The target is an SCP2 sterol-binding domain-containing protein from a Deltaproteobacteria bacterium.

Target sequence: MAEPLSVKPIFEAMPFSLNKEAVKEAAAVYQFNLSGEGGGQFVVAIKNGACTVQEGVTPAPDATISAAAADYLSVVTGAVPFGLAYINGRLKVEGDLRLVLRLGTYFAPQS

Starting binder sequence: DEFEAAFIALGISRKIARRLIRFAEEHPDNWAAVLNYFLDLIDEEDEDLSDEELIEALELLEYIFEYFRRRLLARLRRQ

A model of the two together, with the target as the first chain:
Amino acid sequence: MAEPLSVKPIFEAMPFSLNKEAVKEAAAVYQFNLSGEGGGQFVVAIKNGACTVQEGVTPAPDATISAAAADYLSVVTGAVPFGLAYINGRLKVEGDLRLVLRLGTYFAPQS
Amino acid sequence: DEFEAAFIALGISRKIARRLIRFAEEHPDNWAAVLNYFLDLIDEEDEDLSDEELIEALELLEYIFEYFRRRLLARLRRQ
Repeated sequence: MAEPLSVKPIFEAMPFSLNKEAVKEAAAVYQFNLSGEGGGQFVVAIKNGACTVQEGVTPAPDATISAAAADYLSVVTGAVPFGLAYINGRLKVEGDLRLVLRLGTYFAPQS
Repeated sequence: DEFEAAFIALGISRKIARRLIRFAEEHPDNWAAVLNYFLDLIDEEDEDLSDEELIEALELLEYIFEYFRRRLLARLRRQ
């Protein structure tokens, strides 16, 4: 059985894993609501070629991503394609779906 | 071809479909680049896809990418 993982280290690493070329003109605020063990609420902001991450909620995100923490981990590690998780309801998006898809291009994928 | 027709059935213009297929064929080892190109083309042409149509187009693009990736791997094995 896989070791239970937390999403928090992944979010904490995001500002340092950023592909600066990919984000040089990007501006968006993402709310993540990740349920279950190892989850949490995170706000990710892309602006001015940089990424910031805070725990908590924001009143007006451009997109909100909701999933069980385990499902989110499966997607970001490459075990489950994003489209499949979305269609199956394992990952839910409110707001601008194109911005959520773009977010996947800003960081190196996990192997 | 069949990939082009499939994109057109999802509401993607023939122009965009041709460019997506060519780019995927040219970059069969770099999904992030192919995805980013897809999103750039959709934004540039102001394609008015619903979220479901967008995801269906994404799934088709993933299938096409995998097709070209498998062809590349098969070619390398024959060398």

All the structures and binding effects described here are predicted by computation, not measured in the laboratory.

The first mutant combines L39E and L49Q. L39, in the binder's third helix, lies against the target's L101 and R102, with a backbone hydrogen bond to R102, while the loop residue L49 only grazes the target's R98. Introduce both and you get a large decline in predicted binding. The binder can no longer be placed reliably. A carboxylate against L101 is the likelier culprit, though the changes are not separated.

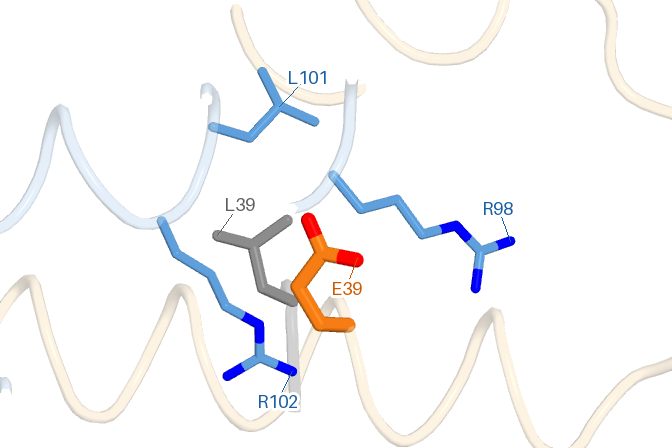
L39E beside the target's R98, L101 and R102, with the old side chain in gray, the new one in orange and target residues in blue. Here and below, any dashes link polar atoms that lie close in one sampled model; the text follows the consensus of the predictions, so the two can differ.

L58Y alters a leucine in the binder's fourth helix that touches the target's L101. Predicted binding after this change is better than that of the starting design. The tyrosine keeps the L101 contact, and the binder's A32 now reaches the target's T105. The larger ring may fill this hydrophobic site more completely. This becomes the working design.

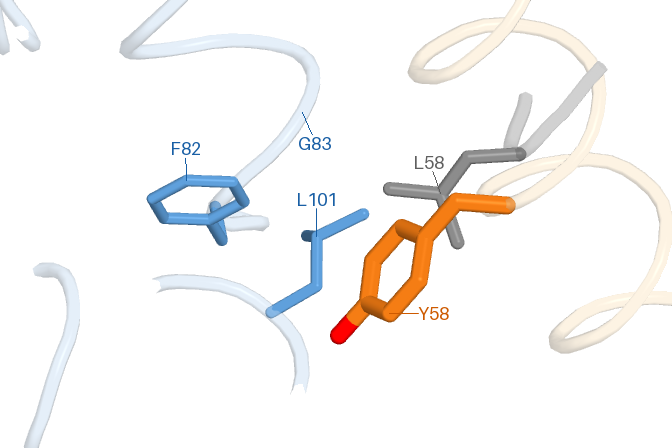
L58Y with the target's F82, G83 and L101.

Next come D43N and D51F. The binder's D43 forms salt bridges with the target's R98 and R102, and its D51 rests on the target's L97. Under these changes, predicted affinity drops sharply. F51 still meets L97, but N43 manages only a hydrogen bond to R98. Losing the charge between the arginines is a plausible cause, although the phenylalanine may contribute.

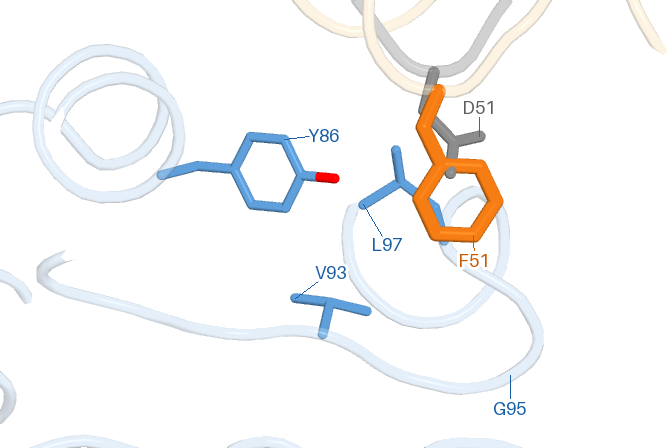
D51F with the target's Y86, V93, G95 and L97.

L39W, D40W and D43Q replace the leucine against the target's L101 and R102, along with the aspartates that pair with R102 (D40) and with both arginines (D43). Swapping them in is expected to leave a far weaker binder. No dependable model of the complex emerges. Adding bulky rings while removing the arginines' charge partners is probably more than this surface can take.

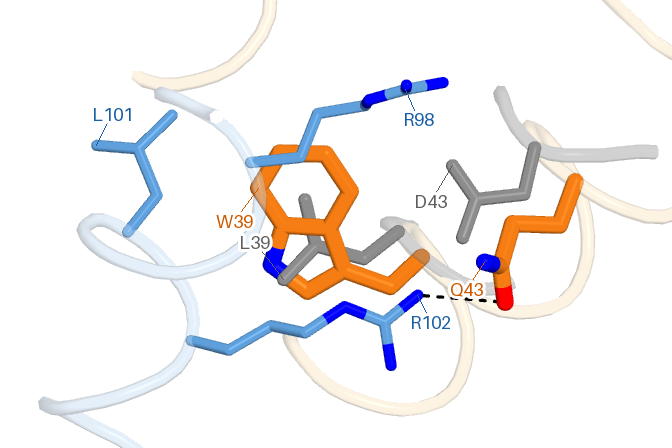
L39W and D43Q with the target's R98, L101 and R102.

Another mutant carries N36K, E62Q and L72Y. In the third helix, N36 hydrogen-bonds to the target's R102 and touches T105; E62 and L72, in the fourth, make no lasting contact. The prediction: binding improves over the working design. K36 keeps T105 but gives up the hydrogen bond, and Q62 and Y72 stay off the target. The binder's E59 moves its hydrogen bond from the backbone of the target's L84 to that of G83. These contacts do not explain the gain, and all three changes go forward together.

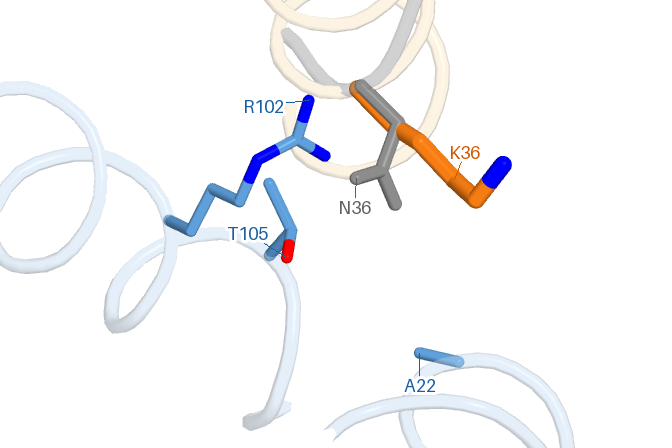
N36K with the target's A22, R102 and T105.

I42L and E59I act on different helices. I42 leans on the target's R98, while E59 both touches G83 and bonds to its backbone. Introduce the pair and the model gives you an improvement in binding. L42 still lies on R98, and I59 trades the hydrogen bond for contact with I87 as well as G83, though the binder's I55 loses L97. A nonpolar side chain plausibly suits this greasy patch better than glutamate, but either change could be responsible. Both join the working design.

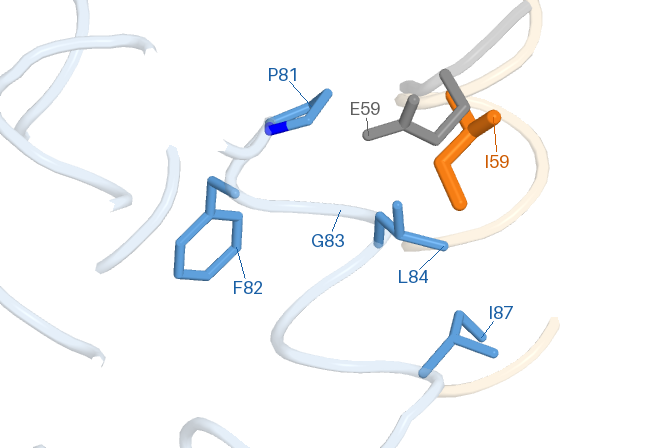
E59I with the target's P81, F82, G83, L84 and I87.

D29E and L35Y change a loop residue that brushes the target's S111 and a third-helix leucine sitting on G104 and T105. Computed binding afterward is much worse than that of the working design. E29 has no stable contact, while Y35 adds L101, including a hydrogen bond to its backbone. Elsewhere the binder's I55 regains L97 but loses G83, K36 loses T105, and Y58 loses F82. The ring may be wedging the binder out of its seat.

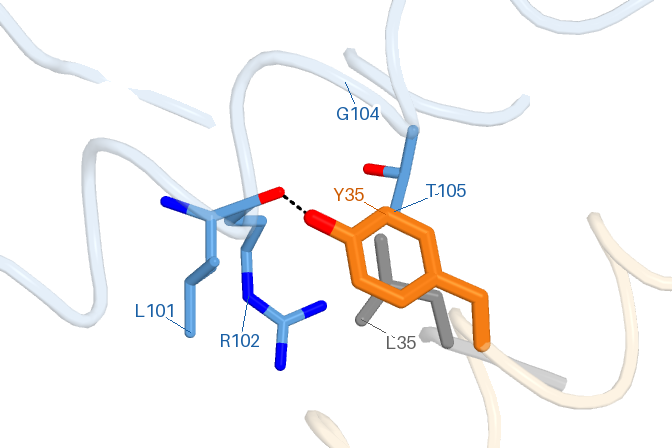
L35Y with the target's L101, R102, G104 and T105.

L54I and I59L exchange isomers along the fourth helix, where L54 touches the target's L97, R98 and L101, and I59 touches G83 and I87. Under this pair, predicted affinity goes down. I54 retains only R98 and L59 only G83, although the binder's L42 gains a backbone hydrogen bond to R98. Side-chain shape seems to matter here, since the hydrophobicity hardly changes.

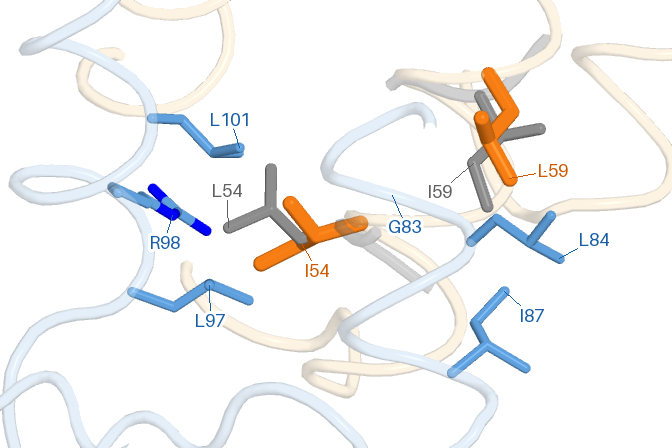
L54I and I59L with the target's G83, L84, I87, L97, R98 and L101.

D43E lengthens the acid that bridges the target's R98 and R102. Swapping it in is predicted to leave about as good a binder. E43 pairs with R102 alone, which suggests that keeping the negative charge matters more than reaching both arginines. The working design keeps D43.

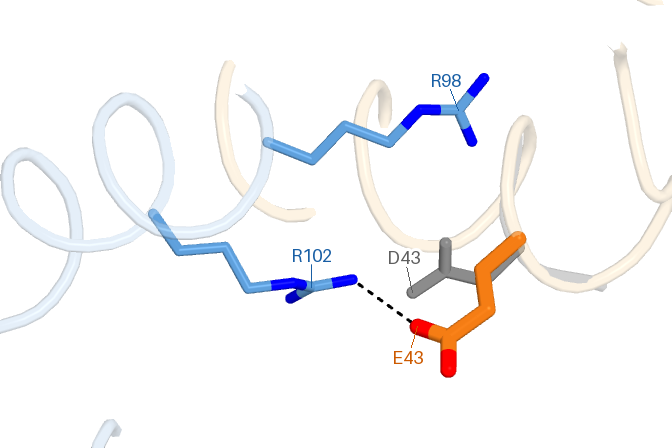
D43E with the target's R98 and R102.

Then we have L35Q and E47D. L35 covers the target's G104 and T105, and the loop residue E47 has a backbone hydrogen bond with R98. The computed result: binding deteriorates relative to the working design. D47 makes a salt bridge with R98, but Q35 touches only T105, and the binder's Y58 again loses F82. The new ion pair may not repay the lost nonpolar contact.

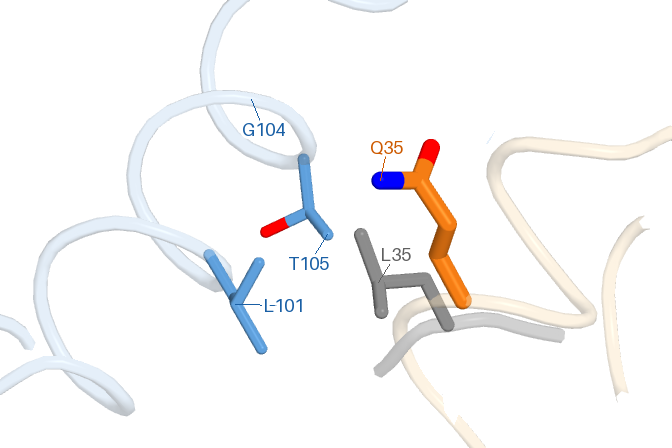
L35Q with the target's L101, G104 and T105.

L39V, I55Y and Y58F all fall in the hydrophobic center of the interface. L39 meets the target's L101 and R102, I55 meets F82, G83, Y86 and I87, and Y58 meets F82, G83 and L101. Make these changes and you get a steep fall in predicted binding. The binder's position becomes uncertain, so there are no contacts to read. A cavity at 39 or crowding at 55 could be to blame, and the missing hydroxyl at 58 cannot be judged separately.

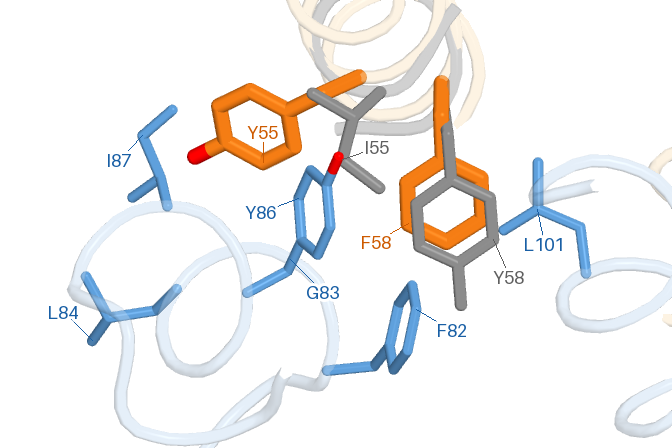
I55Y and Y58F with the target's F82, G83, L84, Y86, I87 and L101.

H27N changes a binder loop residue that has no consistent contact with the target. Predicted binding is on par with that of the working design. The asparagine also stays clear, which probably explains the indifference, and H27 is retained.

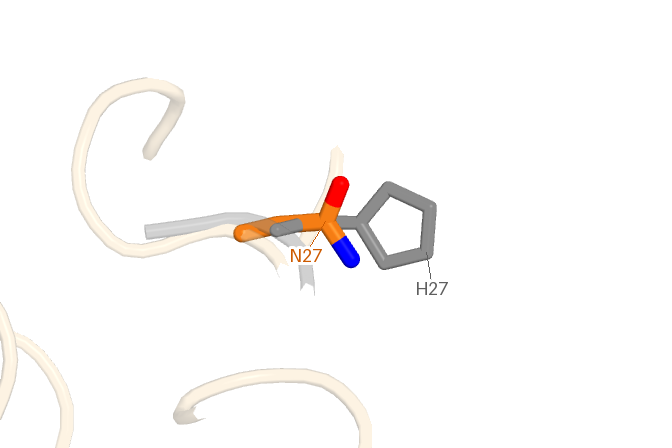
H27N, with no target residue near enough to be drawn.

L35M, L39A and L54V replace the leucines on the target's G104 and T105, on L101 and R102, and on L97, R98 and L101, respectively. Under these changes, modelled affinity goes down a long way. M35 preserves its contacts, but A39 keeps only R102, backbone hydrogen bond included, and V54 scarcely reaches its old partners. The binder's L42 gains a backbone hydrogen bond to R98. The shortened side chains likely leave L101 poorly covered.

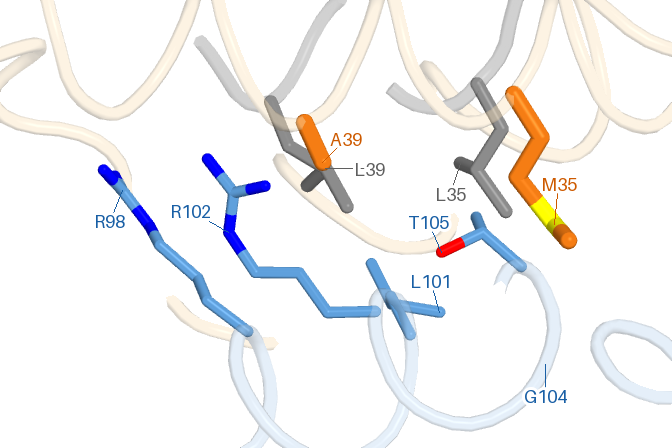
L35M and L39A with the target's R98, L101, R102, G104 and T105.

L42F and L54G alter leucines that both touch the target's R98, with L54 also reaching L97 and L101. Swapping them in should, by prediction, leave a much weaker binder. F42 only skims R98 and G54 makes no persistent contact. The binder's K36 also loses T105, and E47 loses its hydrogen bond to R98. Glycine removes a packing surface and may loosen the helix, and the phenylalanine does not appear to compensate.

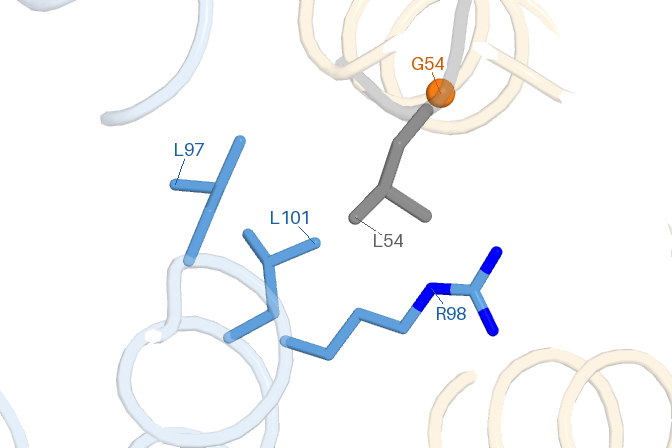
L54G with the target's L97, R98 and L101.

L39Y, on its own, puts a ring in place of the leucine against the target's L101 and R102. The prediction: binding is far poorer than in the working design. No trustworthy binding mode is found, and this time position 39 alone is responsible. Taken with the earlier mutants, this suggests a site closely fitted to leucine.

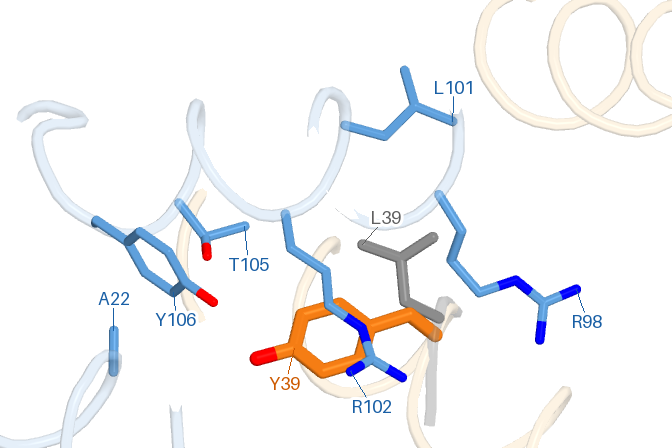
L39Y with the target's A22, R98, L101, R102, T105 and Y106.

L39Y also appears with D40E, so the leucine on L101 and R102 changes together with the aspartate paired with R102. Introduce both and you get a large loss of predicted binding against the working design. Again the complex cannot be modelled with confidence. The longer acid does not rescue the tyrosine, and its own effect remains unknown.

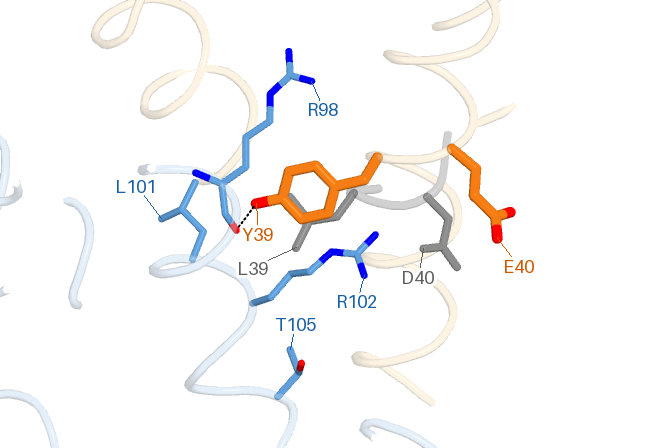
L39Y and D40E with the target's R98, L101, R102 and T105.

The best design overall therefore carries N36K, I42L, L58Y, E59I, E62Q and L72Y. It is predicted to bind far better than the starting design, through a confidently modelled interface.

Final binder sequence: DEFEAAFIALGISRKIARRLIRFAEEHPDNWAAVLKYFLDLLDEEDEDLSDEELIEAYILLQYIFEYFRRRYLARLRRQ

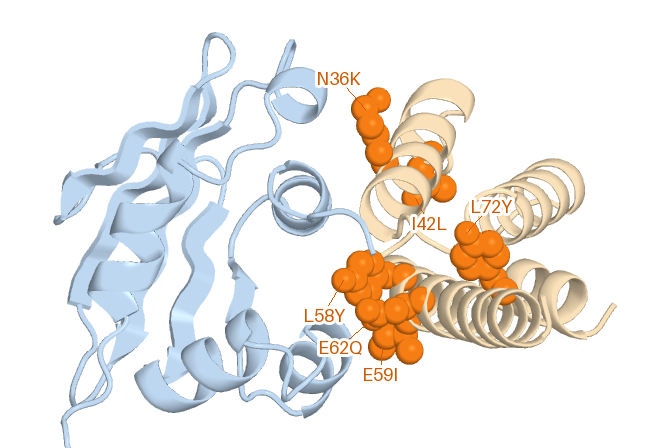
The final complex, with the target in pale blue, the binder in pale orange and the side chains that differ from the start as orange spheres.

For this target, the predictions favor well-fitted nonpolar side chains on the binder's third and fourth helices, flanked by acids. Leucines at binder positions 39 and 54 close around the target's L101, with L35 over G104 and T105 and L42 along R98. Tyrosine at 58, the only gain traced to a single change, meets F82, G83 and L101, and isoleucines at 55 and 59 extend that cover to Y86 and I87. The target's R98 and R102 appear to want negative charge, supplied by D40 and by either aspartate or glutamate at 43. K36 on T105, D51 on L97 and the backbone hydrogen bond between E47 and R98 complete the interface.

The predictions argue most directly against tyrosine at 39. They also disfavor the other replacements tried there, shortening or reshaping L54, a ring or polar group at 35, and neutralizing 43, though those warnings rest on combined changes. A new hydrogen bond or salt bridge is not worth pursuing in these models if the nonpolar fit suffers for it.